Designing a nanobody against a NIPSNAP domain-containing protein

How can a small protein grip a surface that is both greasy and charged? The site on this NIPSNAP domain-containing protein spanned helices and a strand, with aromatic and aliphatic side chains set among arginines and glutamates. A binder had to cover the nonpolar patches without stranding the polar groups beside them. All structures and binding outcomes here came from computation, and none was measured.

The target sequence was: MITIHLRYTIDPEQLDVFEDYARRWMGLVERFGGEHHGYFLPEESDNDEAFALFTFPSLAEYERYRRAAESDDDCAAAYRLARDTGCIRRYERRFQRPLFPRSSASRRSLAGAEADRGQLD

The starting nanobody was: QVQLVETGGGLVQTGGSLRLSCKASGRTFLLKVMGWFRQAPGKERDFVAKIDLELGRTTYADSVKGRFTISRDNASNMVYLLMNNLKPEDTAVYYCAAGEIYDPDSNSPDDFDYWGQGTQVTVSS

This is the structural model for those sequences.
């Protein structure tokens, strides 16, 4: 699995435009097979910094997504929104291996499965 | 790694036009910016134009504004430089360049991580 870490420097006077951009991409990434972990917007401290995290099963799947996105009308519209408004000043992209916490539901399900195997006599 | 290959250079008369092409191959998903630099004999390598590969924003050197157009083809990892109204002072080796970081405030060669071999453009009077 590979997680894409995006860091944005945004125009703080256009946060609403950036939120629209972000909501589009959360849906689009999942349409193309990624799992989006959310956008994180300015609240306190710096007023121009945001970031996003999403994960694909592999770098190959991410590359397939990038190629497909270049010919997709909804992706093109999202890119035009950012380009035409200038809401994004700078961006950085990094590729990292994810280490996620174990969910309570997953832990419960795993424990239940082990107990069931132990009870099948 | 990323590899860049330029095509389209040549000899043209003053007032003419040329279109340079640059094909990126390899790990192109790393790239955020592509652009063009040029180097005339005995001179330093000068910025010509660049394009933000995600958003499509373009930047030009003052000496080429209104005459040159940088563009990209989203499907083929191609970047183009259309050069119109060419002048003898445009004569140079043109280099395609690509970088992993887009900087809106800098057009230095040091901002670019990958370079092509160069293609000669000669503008005759």
């Amino acid at each position: 699995m590979i997680t894409i870490h995006l860091r944005y420097t945004i125009d703080p006077e256009q946060l609403d435009v950036f939120e629209d951009y972000a909501r589009r991409w959360m849906g689009l990434v999942e349409r193309f097979g990624g799992e989006h972990h959310g956008y994180f917007l300015p609240e306190e401290s710096d007023n121009d910094e945001a970031f996003a995290l999403f994960t694909f099963p592999s770098l190959a799947e991410y590359e397939r997504y990038r190629r497909a996105a270049e010919s997709d009308d909804d992706c093109a519209a999202a890119y035009r929104l950012a380009r035409d408004t200038g809401c994004i000043r700078r961006y950085e992209r990094r590729f990292q291996r994810p280490l996620f916490p174990r969910s309570s539901a997953s832990r419960r399900s795993l424990a239940g499965a082990e107990a069931d195997r132990g009870q099948l006599d | 790694q990323v590899q860049l290959v330029e095509t389209g250079g040549g000899l043209v008369q003053t007032g003419g036009s040329l279109r340079l092409s640059c094909k990126a191959s390899g790990r192109t998903f790393l790239l955020k910016v592509m652009g063009w630099f040029r180097q005339a004999p005995g001179k330093e390598r000068d910025f010509v134009a660049k394009i933000d590969l995600e958003l499509g924003r373009t930047t030009y050197a003052d000496s080429v504004k209104g005459r040159f157009t940088i563009s990209r083809d989203n499907a083929s990892n191609m970047v183009y430089l259309l050069m119109n109204n060419l002048k003898p002072e445009d004569t140079a080796v043109y280099y395609c360049a690509a970088g992993e970081i887009y900087d809106p405030d800098s057009n230095s060669p040091d901002d670019f991580d990958y370079w092509g071999q160069g293609t000669q453009v000669t503008v005759s009077s």

Numbering runs sequentially along each chain, not by an antibody scheme. Mutations were always made in the nanobody, and each candidate was compared with the incumbent, the best design up to that point.

The first candidate carried Phe29→Ser, Asp52→Glu and Gly56→Val, and was predicted to bind worse than the start. In CDR1, Phe29 had rested against the target's Leu59, Glu63 and Phe95. In CDR2, Asp52 had hydrogen-bonded to target Tyr91, while Gly56 grazed Arg83. Serine offered little to replace the ring, but without a reliable model of the new complex, the cause stayed open.

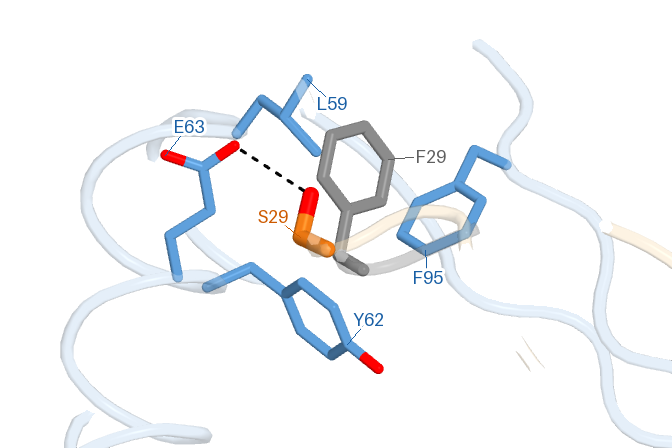
Phe29→Ser near target Leu59, Tyr62, Glu63 and Phe95, with the old side chain gray, the new one orange and target residues blue. Only one of the repeated predictions is pictured each time, with dashes for its possible hydrogen bonds; some don't hold up in repeat predictions, and the text doesn't count them.

Next came Leu55→Ile and Arg57→Ala in CDR2, a pair expected to reduce affinity. Leu55 had nestled against target Tyr79, Ala82 and Ile88, and Arg57 had lain along Arg83 while hydrogen-bonding to the Ile88 backbone. Alanine could not supply that side-chain bond, and isoleucine branches differently from leucine. Either might have mattered, though no trustworthy placement emerged. The starting design stayed.

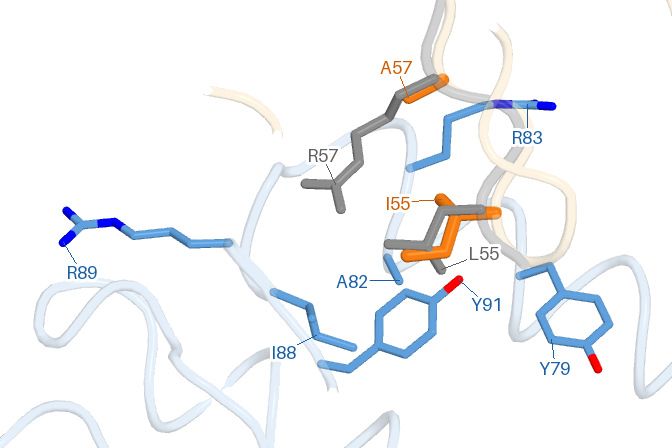
Leu55→Ile and Arg57→Ala beside target Tyr79, Ala82, Arg83 and Ile88.

Lys32→Tyr, alone in CDR1, was predicted to bind better. The lysine had made a backbone hydrogen bond to target Tyr91, but held its positive charge near Arg93. Tyrosine gave up that bond and lay against Tyr91, Glu92 and Arg93. Meanwhile, the backbones of binder Phe29 and Leu31 gained hydrogen bonds to target Arg93, and binder Ile101 met target Glu92. Relief of charge repulsion probably let the loop settle closer. This became the incumbent.

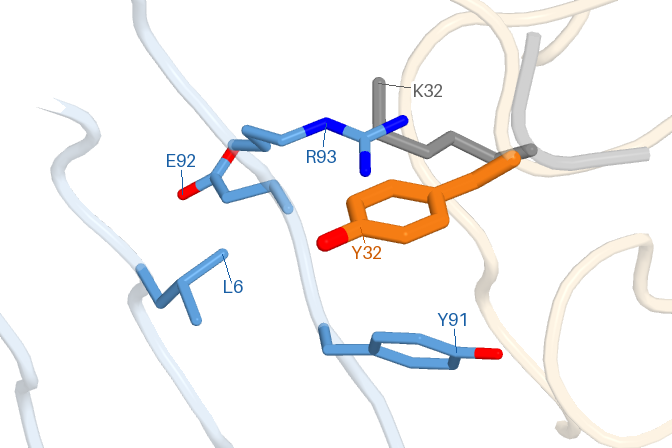
Lys32→Tyr among target Leu6, Tyr91, Glu92 and Arg93.

With Gly56→Asp, predicted affinity was essentially unchanged. Like glycine, the aspartate only brushed target Arg83, and no salt bridge formed. An opposite charge nearby was evidently not enough, and the mutation was dropped.

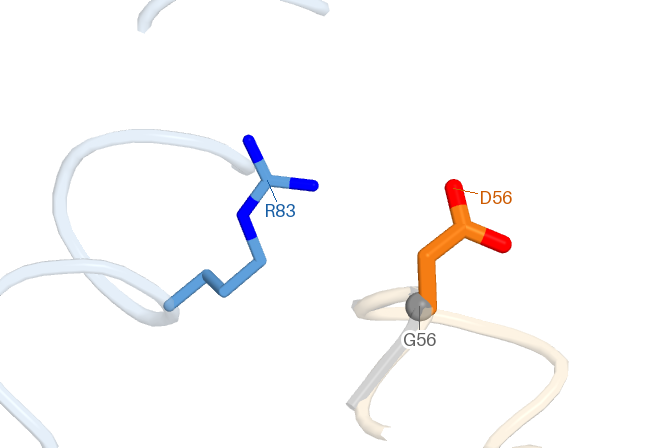
Gly56→Asp next to target Arg83.

A candidate combining Leu31→Val, Ile101→His and Asp103→Ala was expected to bind worse. Val31 lacked the leucine's backbone bond to target Arg93 and merely skimmed Arg66. In CDR3, His101 did not keep the isoleucine's hold on target Arg90 and Glu92, and Ala103 scarcely reached Arg90, where aspartate had rested. Binder Tyr32 gained a bond to the target's Arg93 backbone, but binder Tyr102 lost its backbone bond to target Tyr91, and Asp105 its salt bridge to target Arg89. CDR3 seemed to have loosened from the strand, and the incumbent stood.

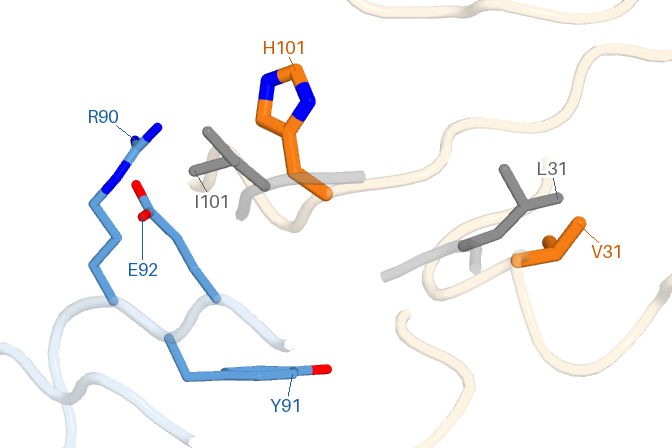
Ile101→His and Leu31→Val, with target Arg90, Tyr91 and Glu92.

Together, Tyr32→Asp, Asp52→Asn and Tyr102→Phe were predicted to reduce affinity. Asp32 traded some of the ring's packing for a salt bridge with target Arg93. However, Asn52 and Phe102 both lost their predecessors' hydrogen bonds to target Tyr91. Binder Glu54 picked up a bond to that tyrosine, but the gains apparently fell short of the losses, and the candidate was set aside.

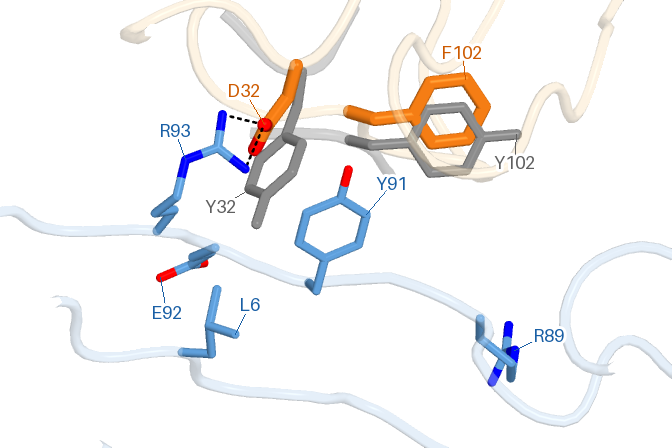
Tyr32→Asp and Tyr102→Phe near target Arg89, Tyr91, Glu92 and Arg93.

The CDR3 pair Ile101→Tyr and Tyr102→Ile was predicted to bind far worse, and was discarded. Ile101 had covered target Arg90 and Glu92, while Tyr102 paired backbone to backbone with Tyr91. The exchange preserved composition but yielded no dependable complex, suggesting that the order of these shapes along the strand mattered.

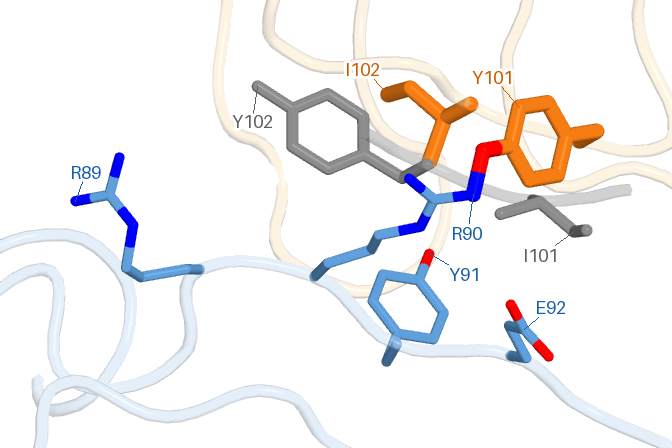
Tyr102→Ile and Ile101→Tyr along target Arg89, Arg90, Tyr91 and Glu92.

Tyr32→Phe with Ser108→Gly was expected to enhance affinity greatly. Phenylalanine kept the contacts with target Tyr91, Glu92 and Arg93 and also reached Leu6, a neighbor that may have suited a ring without a hydroxyl. Position 108, in CDR3, made no lasting contact before or after, though glycine could have altered the loop's shape. The credit could not be divided, and both mutations entered the incumbent.

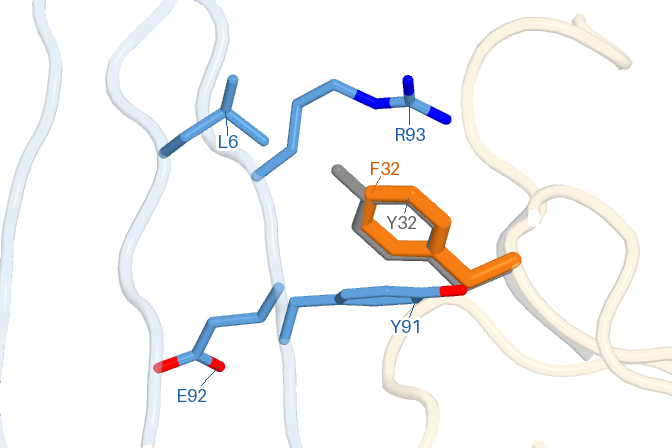
Tyr32→Phe with target Leu6, Tyr91, Glu92 and Arg93.

On that background, Leu55→Phe was predicted to bind worse. Leucine had touched target Tyr79, Ala82, Arg83 and Tyr91, and the ring added Tyr21 and Ile88. Yet binder Glu54 lost its hydrogen bond to target Tyr79, and a backbone bond to target Arg93 shifted from binder Leu31 to Leu30. The extra bulk may have nudged its neighbors, although the contacts did not clearly explain the decline. Leucine was retained.

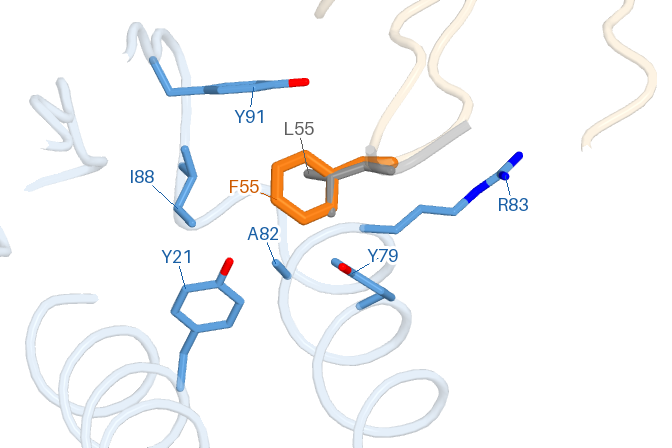
Leu55→Phe among target Tyr21, Tyr79, Ala82, Arg83, Ile88 and Tyr91.

The next candidate joined Asp52→Thr, Glu54→Arg and Leu55→Phe, and a large drop in affinity was predicted. No credible arrangement was found for it. In the incumbent, which stayed, Asp52 bonded to target Tyr91, Leu55 sat against Tyr79 and Ala82, and Glu54 formed a salt bridge with Arg66. Placing arginine opposite arginine plausibly turned attraction into repulsion.

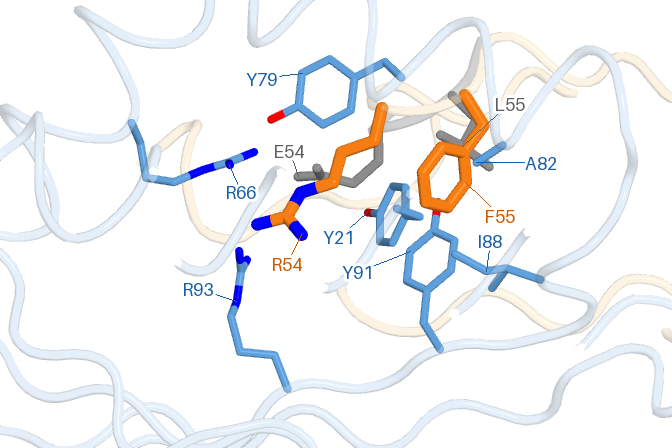
Leu55→Phe and Glu54→Arg near target Tyr21, Arg66, Tyr79, Tyr91 and Arg93.

Glu54→Met, Arg57→Ile and Asp105→Glu gave a candidate expected to bind much worse. Methionine still touched target Tyr91 but surrendered the Arg66 salt bridge and the Tyr79 hydrogen bond. Ile57 lost the bond to the target's Ile88 backbone. Glu105, despite keeping its charge, no longer paired with target Arg89, perhaps because of its extra length. These polar losses probably added up, and none of the mutations was kept.

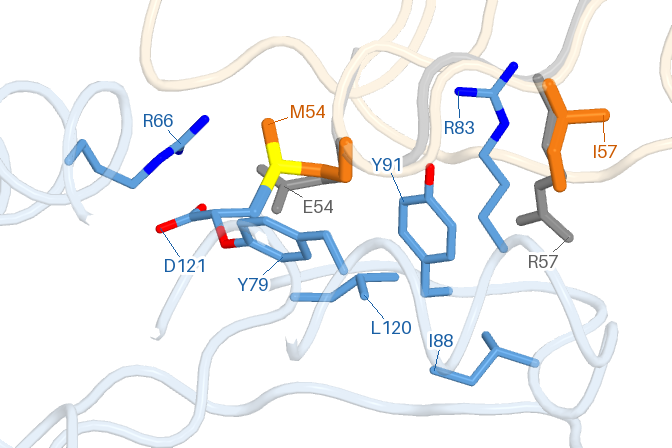
Glu54→Met and Arg57→Ile with target Arg66, Tyr79, Arg83, Ile88 and Tyr91.

For Asp52→Gly with Ile101→Leu, the prediction was far worse binding. The mutations removed the carboxylate that bonded to target Tyr91 and reshaped the side chain lying on Arg90 and Glu92. The complex was too uncertain to show which mattered more, and the incumbent remained.

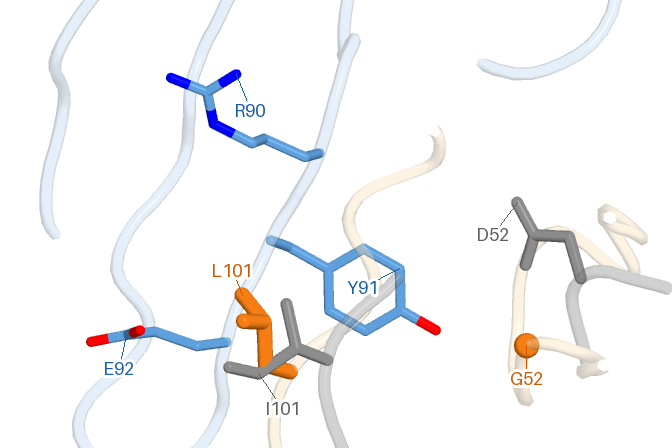
Ile101→Leu and Asp52→Gly near target Arg90, Tyr91 and Glu92.

Phe32→Ala, Met34→Val and Leu55→Phe were together predicted to bind better. Alanine relinquished target Leu6, Glu92 and Arg93, but stayed against Tyr91 and made a backbone hydrogen bond to it. Position 34, in CDR1, had no stable target contact either way. Phe55 again extended to target Tyr21 and Ile88. Binder Glu54 exchanged its hydrogen bond to target Tyr79 for packing there, and gained a backbone bond to Tyr91. Since Phe55 alone had been unfavorable, its value seemed to depend on context: perhaps trimming CDR1 let the loops reseat around the ring. All three mutations were carried forward.

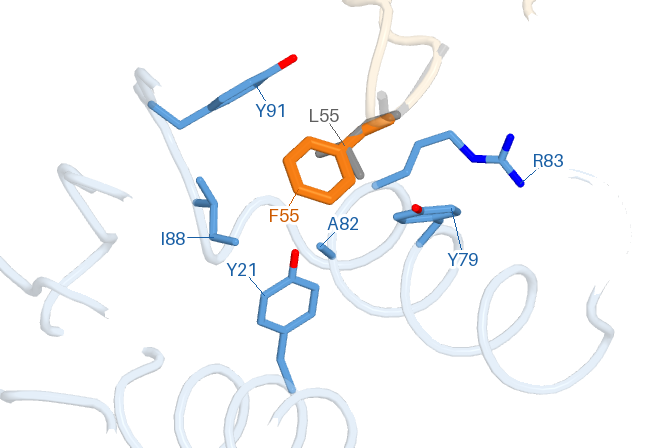
Leu55→Phe beside target Tyr21, Tyr79, Ala82, Arg83, Ile88 and Tyr91.

Phe55→Gly, Ile101→Ser and Tyr102→Phe were expected to reduce affinity sharply. Gly55 offered a backbone bond to target Arg83 in place of the ring's broad packing. Ser101 kept target Glu92 but lost Arg90, as did binder Pro104. Phe102 preserved both packing and backbone pairing with target Tyr91, so the missing bulk at 55 and 101 was the likelier cause. The candidate was not adopted.

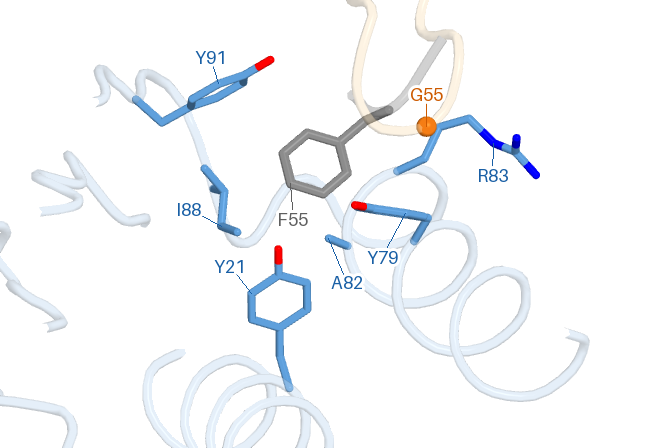
Phe55→Gly amid target Tyr21, Tyr79, Ala82, Arg83, Ile88 and Tyr91.

With Asp52→Trp and Glu54→Val, the nanobody was predicted to bind far worse. Tryptophan spread across the target from Ile88 to Tyr91 but lost the aspartate's hydrogen bond to Tyr91. Valine kept the packing on target Tyr79 and Tyr91 while forfeiting salt bridges to Arg66 and Arg93. Binder Ala32 and Tyr102 also lost their backbone bonds to target Tyr91. Added nonpolar surface apparently could not replace this network, and the incumbent held.

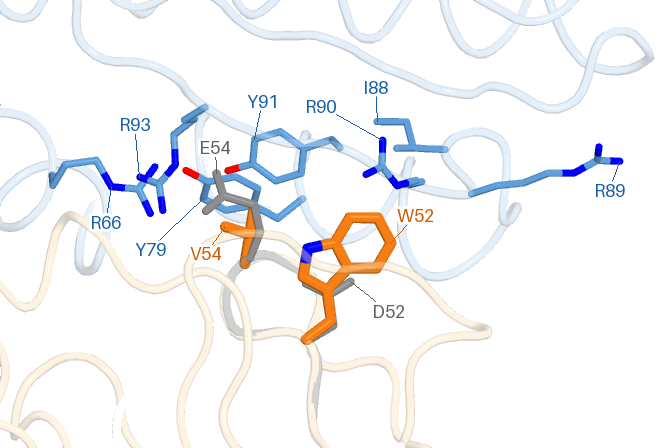
Glu54→Val and Asp52→Trp with target Arg66, Tyr79, Ile88, Tyr91 and Arg93.

The best design overall therefore differed from the start by Lys32→Ala, Met34→Val, Leu55→Phe and Ser108→Gly. It was predicted to bind far better than the start, with a confidently modelled interface.

Its sequence was: QVQLVETGGGLVQTGGSLRLSCKASGRTFLLAVVGWFRQAPGKERDFVAKIDLEFGRTTYADSVKGRFTISRDNASNMVYLLMNNLKPEDTAVYYCAAGEIYDPDSNGPDDFDYWGQGTQVTVSS

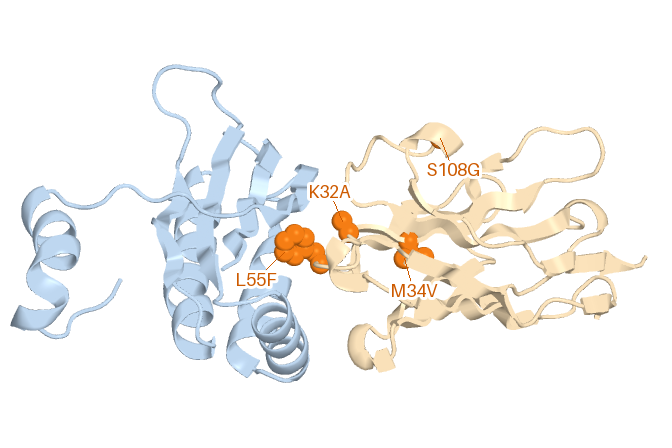
The final complex, with the target pale blue, the binder pale orange and side chains that differ from the start as orange spheres.

What did this target want? The predictions favored a binder organized around target Tyr91, with hydrogen bonds from Asp52 and from the backbone at 32, 54 and 102. They favored acidic partners for the target's arginines, with Glu54 facing Arg66 and Arg93, and Asp105 facing Arg89, while binder Arg57 reached the target's Ile88 backbone. Nonpolar side chains completed the fit: Phe29 against target Leu59 and Phe95, Ile101 across Arg90 and Glu92, and leucine or phenylalanine at 55 against Tyr79 and Ala82. Position 32 did best uncharged, either aromatic or, alongside Val34 and Phe55, as alanine.

The predictions argued against positive charge near the target's Arg93 or Arg66, against stripping bulk from binder position 55, and against trading polar anchors for nonpolar surface. Every candidate that replaced binder Asp52, Glu54 or Ile101 was predicted to bind worse, though each carried other mutations too, so the case for preserving those residues rested on a recurring pattern rather than on isolated tests.